Interviewer: The target is a bacterial YdhG-like domain-containing protein: MAETSRIDAYLNRLPEDQRTALNRVRKQVRSLLPNAEETISYGMPAFKVGDRAVVWFAGWKAHCSIYPLTDRFLRSHSEALKGFQRTKGSLHFTPAVPIPDDLLAALVRERLGDLEREGPGE

The starting nanobody, numbered sequentially along its chain, is: EVQLLESGGGEVQPGGSLRLSCAASGFTFDDYFMSWYRQAPGKQREWVSTIDPDGSTNYAESVKGRFTISRDNAKNTLYLQMSSLRAEDTAVYYCARIDIEAEFGVSDGDDVWGQGTLVTVKP

Predicted structure:
């Protein structure tokens, strides 16, 4: 599109290696969530379905992150996560050690399942 | 039990400075993203700034370069240093605990809010 999206504006402010790595994450999430709104939430790129944010991702000084990383996901994917650093709620990665496509898809898929189970209660 | 208590608001001249504080209790402060929001009379609440558990910060464009968010995890306190204040910065400022790590998502109301502190920049 001719207009720069809010996520494009965010990514353009990052170092080129982080911009490339996060743009790859963005494209994969977009393919998994074709109807999601791409926006900025809490100052970070986010994909929202309805009023619910499914994932956030960000570039920081020393790493990239994707959110949320739940304790349930950690337990069920511990072997696949074994080369990645984390903090509470965050999976860290770098342009040199990106998130594998299958792991990212699993994270998005489990997040959607979590949101479905905990839906609006209507 | 979870509580956020803002302080430090007041009246200030244009170009002036204020420092807001938010005392947190009832949860593990270190683990959470913390944010400042503001709401001017008759307007929707707007995001101002966020700081993550590692100390990384983001700002709304309208305040970037003028406001500084910080946290003191030993004191369970969030801060907003505001400088070069303008009339459009007049608002009630809210501290918020942001629950990104929860299974409930951001829009579900798992965020916790303080009562707010009024900042008035004189015309």
């Amino acid at each position: 599109m001719a207009e720069t999206s809010r996520i494009d504006a965010y990514l353009n402010r990052l170092p080129e290696d982080q911009r490339t790595a996060l743009n790859r994450v963005r494209k994969q999430v977009r393919s998994l969530l074709p109807n999601a709104e791409e926006t900025i939430s809490y100052g970070m790129p986010a994909f929202k379905v309805g009023d619910r944010a499914v994932v956030w991702f960000a570039g920081w000084k020393a790493h990239c992150s994707i959110y949320p990383l739940t304790d349930r996901f950690l337990r069920s994917h511990s072997e696949a996560l074994k080369g990645f650093q984390r903090t509470k709620g965050s999976l860290h990665f770098t342009p040199a050690v990106p998130i594998p496509d299958d792991l990212l898809a699993a994270l998005v898929r489990e997040r959607l399942g979590d949101l479905e189970r905990e839906g609006p209660g209507e | 039990e979870v509580q956020l208590l803002e302080s430090g608001g007041g009246e200030v001249q244009p170009g002036g400075s204020l420092r807001l504080s938010c005392a947190a209790s009832g949860f593990t402060f270190d683990d959470y993203f913390m944010s400042w929001y503001r709401q001017a009379p008759g307007k929707q609440r707007e995001w101002v700034s966020t700081i993550d558990p590692d100390g990384s910060t983001n700002y709304a464009e309208s305040v970037k370069g003028r406001f500084t968010i910080s946290r003191d995890n030993a004191k369970n306190t969030l801060y907003l240093q505001m400088s070069s204040l303008r009339a459009e910065d007049t608002a009630v400022y809210y501290c918020a605990r942001i629950d990104i790590e929860a299974e409930f998502g951001v829009s579900d109301g798992d965020d916790v809010w303080g009562q707010g502190t009024l900042v008035t920049v004189k015309p």

Designer: All structures and binding outcomes here are computed predictions, not measurements.

Interviewer: How does the first trial fare, with T to S at position 50 in CDR2 and D to Y at position 108 in CDR3?

Designer: The start has no reliable placement on the target, so the old contacts are unknown. Predicted affinity falls, and the start remains the incumbent. The variant cannot be placed either, leaving the loss unexplained.

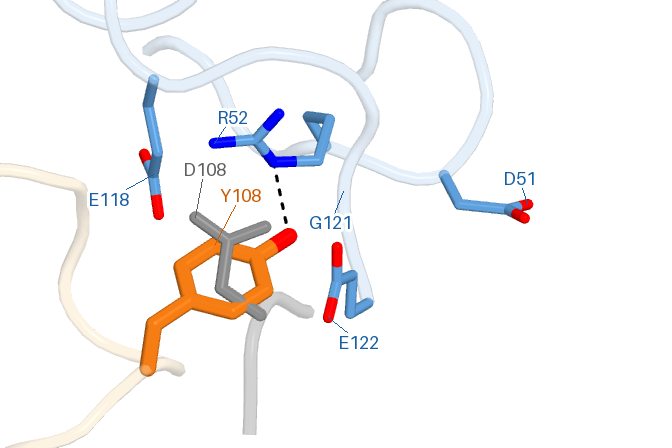
D to Y at position 108, with the old side chain gray, the new one orange, and target D51, R52 and E118 blue. Only one of the repeated predictions is pictured each time, with dashes for its possible hydrogen bonds; the text follows the consensus of the predictions, so the two can differ.

Interviewer: What about I to R at position 100 with V to Y at position 106?

Designer: Neither CDR3 residue has known contacts. Predicted binding is reduced, so both substitutions are dropped. The pose remains too uncertain to suggest why.

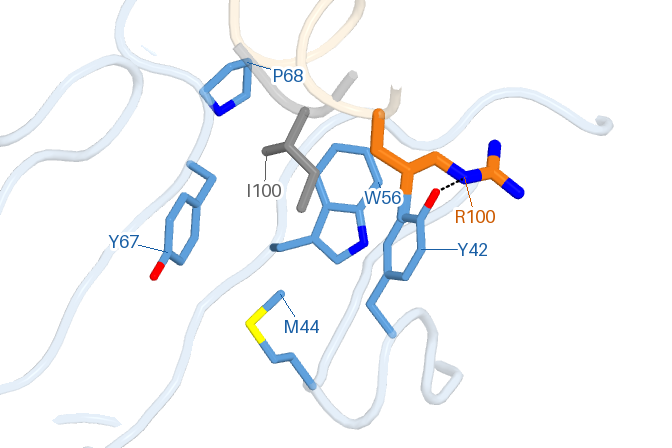
I to R at position 100, with target W56, Y67 and P68.

Interviewer: And F to Y at position 33, in CDR1?

Designer: This adds a hydroxyl to a ring whose partners are unknown. It comes out behind the start in the prediction, again without a trustworthy structure to interpret.

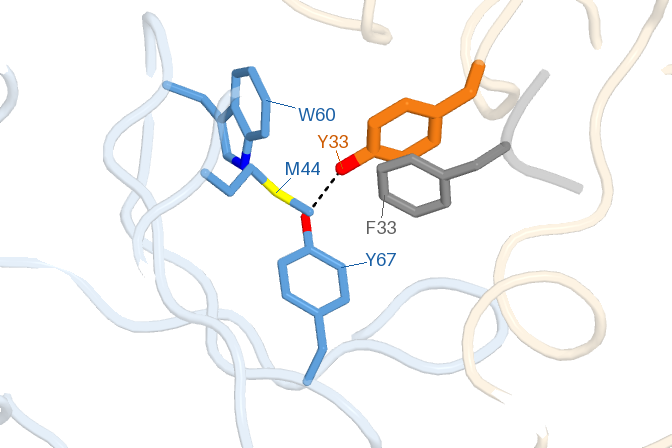
F to Y at position 33, with target M44, W60 and Y67.

Interviewer: What does S to N at position 56 do?

Designer: This CDR2 serine has no assignable contacts. Predicted affinity rises sharply, making this variant the incumbent. The nanobody now takes a definite pose, with N56 against target W60. The longer, flat amide probably reaches the indole ring better than serine can.

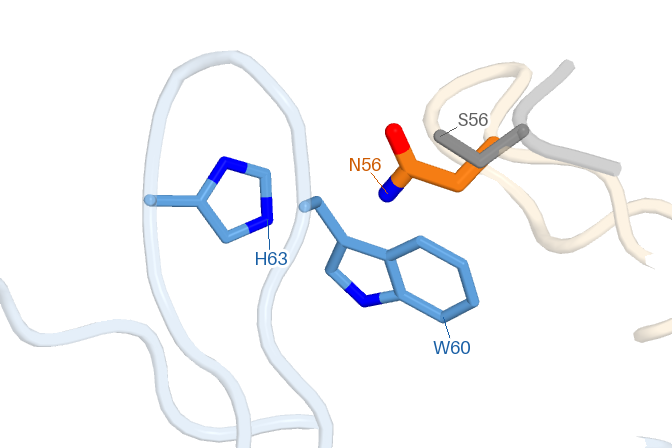
S to N at position 56, with target W60 and H63.

Interviewer: Next is N to Y at position 58, with G to Y at position 105.

Designer: In CDR2, N58 hydrogen-bonds to the backbone of target Y42 and G43 and rests against G43 and W60. In CDR3, G105 grazes target D51. The pair is computed to be strongly unfavorable and is discarded. The pose becomes uncertain. Either ring might crowd the interface, but their effects cannot be separated.

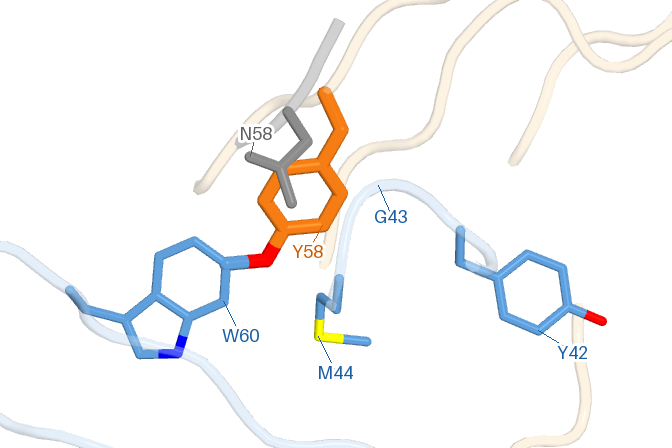
N to Y at position 58, with target Y42, G43 and W60.

Interviewer: How about E to W at position 101?

Designer: This CDR3 glutamate sits near the similarly charged target D71, and its backbone hydrogen-bonds to target R111. Predicted binding is reduced, so the incumbent stays. Tryptophan lies against target P68 and G89, but the R111 bond is gone, which may outweigh the added packing and relief from repulsion.

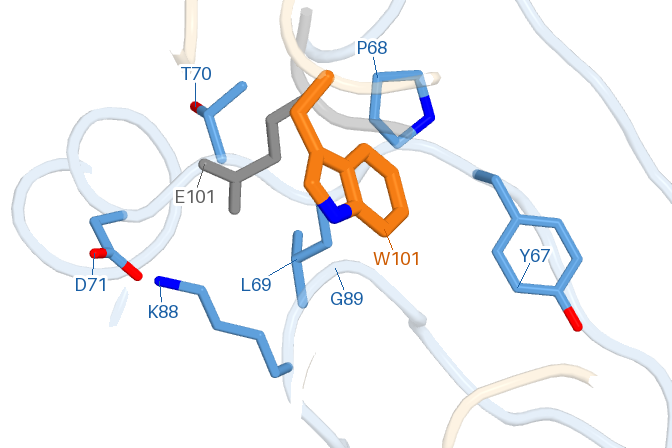
E to W at position 101, with target P68, D71 and G89.

Interviewer: What happens with N to D at position 58?

Designer: The asparagine bonds to the target backbone at Y42 and G43. Predicted affinity falls, and N58 is retained. Aspartate forms a salt bridge with target R13 but gives up those bonds. Although similar in size, it lacks the amide's hydrogen-bond donor, which this target loop probably needs.

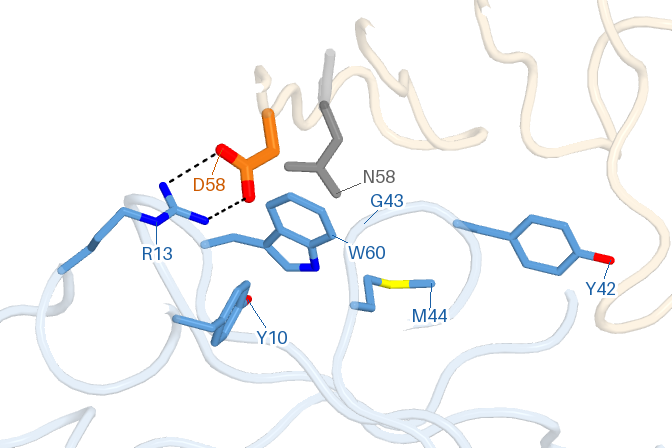
N to D at position 58, with target R13, Y42 and G43.

Interviewer: And N to I at position 56?

Designer: Binder N56 leans on target W60. The variant comes out far behind in the prediction and loses its defined pose, so asparagine stays. Hydrophobicity alone seems insufficient here: branched isoleucine may fit the ring less well than a flat amide.

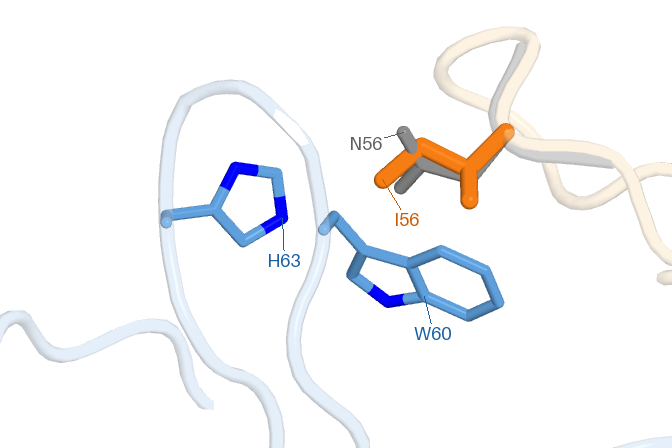
N to I at position 56, overlaid on the incumbent's pose, with target W60 and H63.

Interviewer: What follows from F to V at position 104?

Designer: This CDR3 phenylalanine engages target A53 through a hydrogen bond between their backbones. Predicted binding is improved, and valine joins the incumbent. It sits against target R52 instead. The ring had no evident packing role, so a compact side chain may be easier to accommodate.

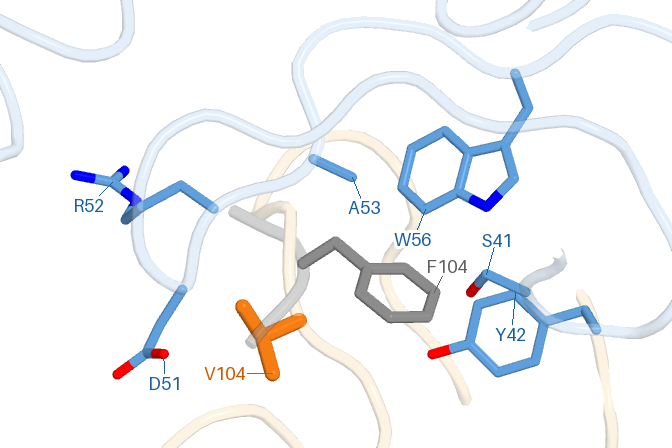
F to V at position 104, with target R52 and A53.

Interviewer: Take D to G at position 52 together with N to V at position 58.

Designer: In CDR2, D52 hydrogen-bonds to target Y67, while N58 holds the target's Y42 and G43 backbone. Predicted affinity falls steeply, and neither substitution is kept. Glycine makes no lasting contact, and valine touches only target G43. The pose shifts, with binder D54 losing its bonds to target T87 and H92, although binder D111 gains one to target Y42. Disruption of CDR2's polar network is the likely cost.

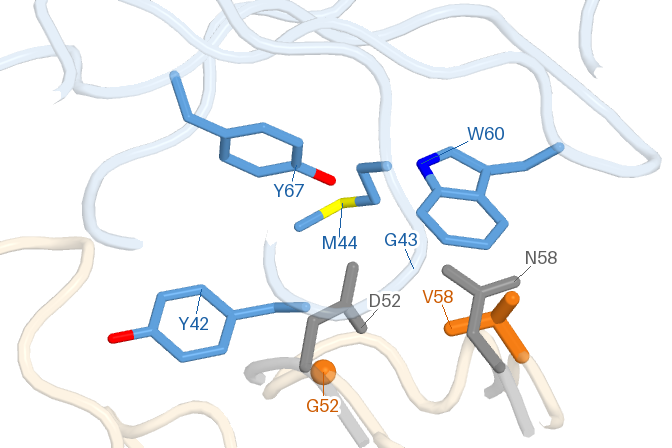
D to G at position 52 and N to V at position 58, with target Y42, G43 and Y67.

Interviewer: What of N to Y at position 58 with V to E at position 104?

Designer: Binder N58 bonds to the target backbone, and binder V104 contacts target R52. Predicted binding is greatly reduced, leaving the incumbent in place. No dependable pose remains. Losing the amide is a plausible cause, though glutamate may contribute.

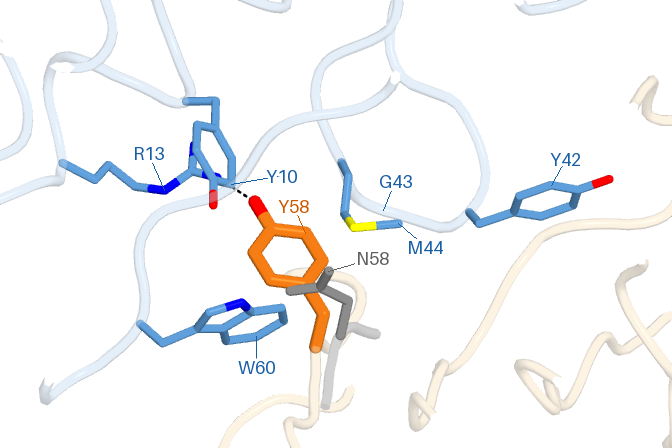
N to Y at position 58, with target Y42, G43, M44 and W60.

Interviewer: How do I to G at position 98 and E to G at position 103 compare with the incumbent?

Designer: Both are in CDR3. I98 rests on target Y42. E103 touches target R52 and L115, forming a salt bridge with R52, but also lies near the target's negative E118. The pair comes out ahead in the prediction and is carried forward. In a shifted pose, G98 only brushes target Y42, and G103 bonds backbone to backbone with target D71. Binder F33 and D99 gain contacts with target Y42, and binder D54 bonds to target S90. Added flexibility or reduced repulsion may help, but neither substitution is tested alone.

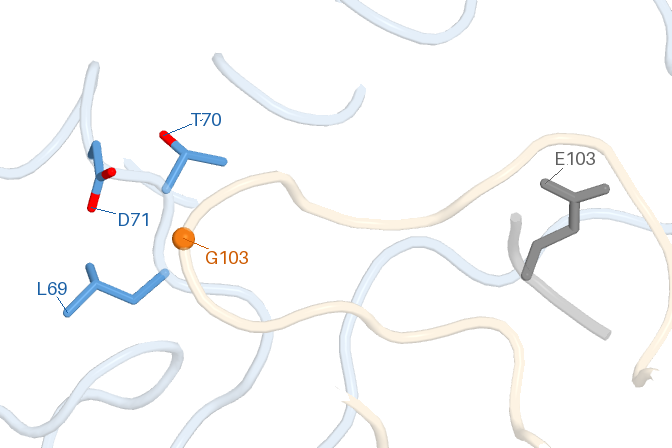
E to G at position 103, with the old binder overlaid on the new pose and target L69, T70 and D71.

Interviewer: What about N to F at position 58 by itself?

Designer: The asparagine still bonds to the backbone of target Y42 and G43. The substitution is computed to be highly unfavorable, so N58 stays. Phenylalanine contacts target Y42, G43, M44 and W60, but its ring cannot replace those hydrogen bonds. The pose moves, and binder D54 and D99 lose bonds to target S90 and Y42, while CDR3 gains backbone bonds to target R111. Broader packing apparently cannot make up for the polar fit.

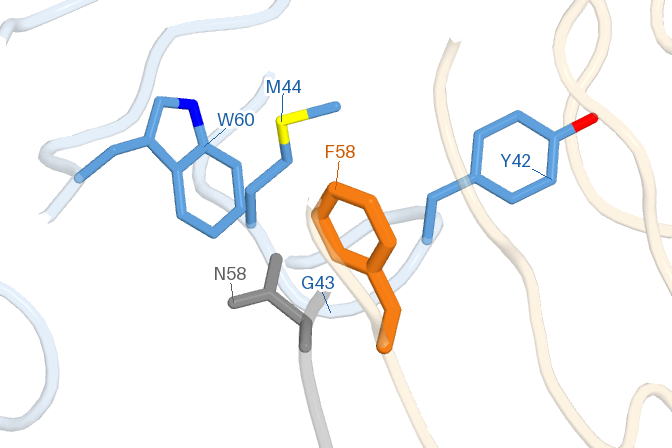
N to F at position 58, with target Y42, G43, M44 and W60.

Interviewer: And E to W at position 101, combined with S to D at position 107?

Designer: Neither CDR3 residue has a persistent target contact in the incumbent. Predicted affinity rises, and both substitutions are kept. The pose shifts, with W101 nestled against target P68, T70, K88 and G89. It hydrogen-bonds to the backbone of target L69 and, through its own backbone, to target R111. D107 forms a salt bridge with target K48, and binder I100 moves from target Y42 to Y67 and P68. Tryptophan alone was unfavorable in the earlier prediction, so the difference may reflect D107, the intervening CDR3 substitutions, or both.

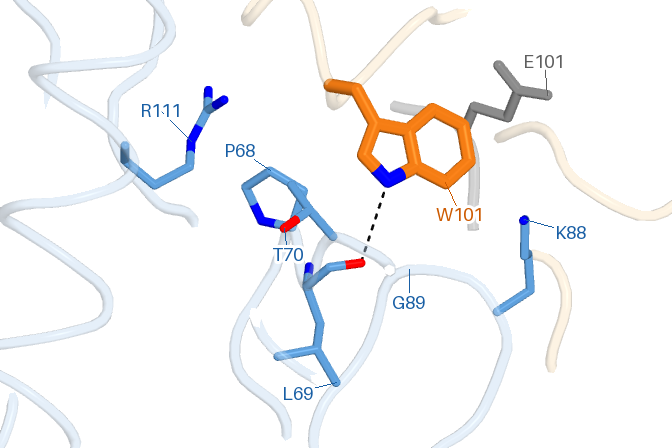
E to W at position 101, with the old binder overlaid on the new pose and target P68, L69, T70, K88, G89 and R111.

Interviewer: What comes of N to W at position 58 with G to R at position 103?

Designer: N58 holds the target's Y42 and G43 backbone, and G103 now shares a backbone hydrogen bond with target A53. Predicted affinity falls sharply, and the incumbent stands. The variant cannot be placed reliably. Both replacements are bulky and may obstruct a close approach to the target backbone.

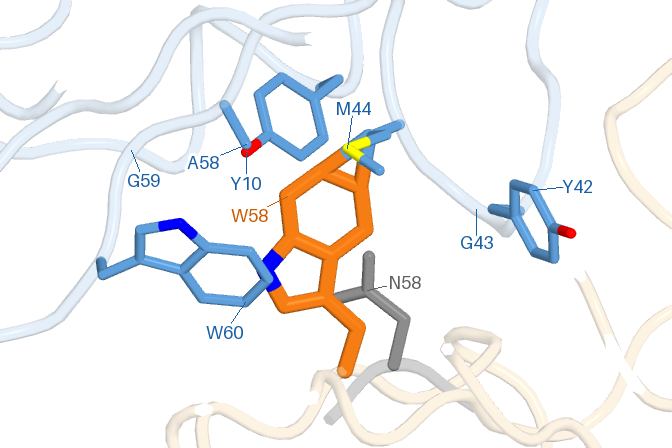
N to W at position 58, with target Y42, G43 and W60.

Interviewer: Which design is best overall?

Designer: The one carrying N56, G98, W101, G103, V104 and D107, which comes out far ahead of the start in the prediction and has a confidently modelled interface: EVQLLESGGGEVQPGGSLRLSCAASGFTFDDYFMSWYRQAPGKQREWVSTIDPDGNTNYAESVKGRFTISRDNAKNTLYLQMSSLRAEDTAVYYCARGDIWAGVGVDDGDDVWGQGTLVTVKP

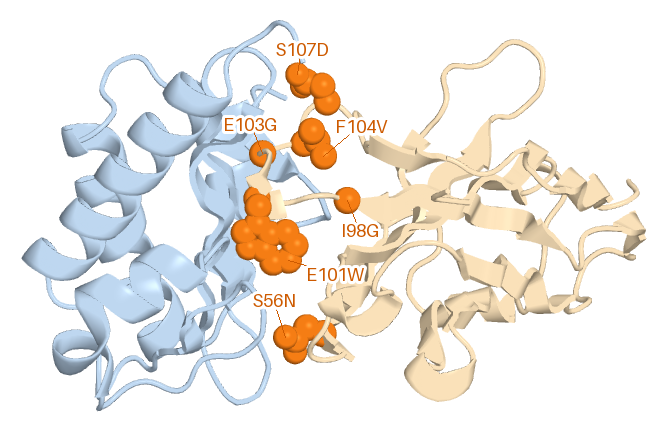
The final complex, with the target pale blue, the binder pale orange and side chains that differ from the start as orange spheres.

Interviewer: What does this target want from a binder?

Designer: The predictions favor compact polar side chains in CDR2: asparagine at position 56 against target W60, and asparagine at 58 bonding to the target's Y42 and G43 backbone. Binder D52 bonds to target Y67, and binder D54 to target T87, S90 and H92. The binder's aromatic F33 and framework W47 both lie against target Y42.

In CDR3, they favor valine over phenylalanine at 104, beside target R52. Glycines at 98 and 103 are supported as a pair. So are tryptophan at 101, against the target loops bearing P68 and K88, and aspartate at 107, facing target K48.

They argue against serine or isoleucine at 56, and most consistently against replacing N58. Every variant with an acidic, branched or aromatic side chain there has lower predicted affinity, even when it gains a salt bridge or wider packing.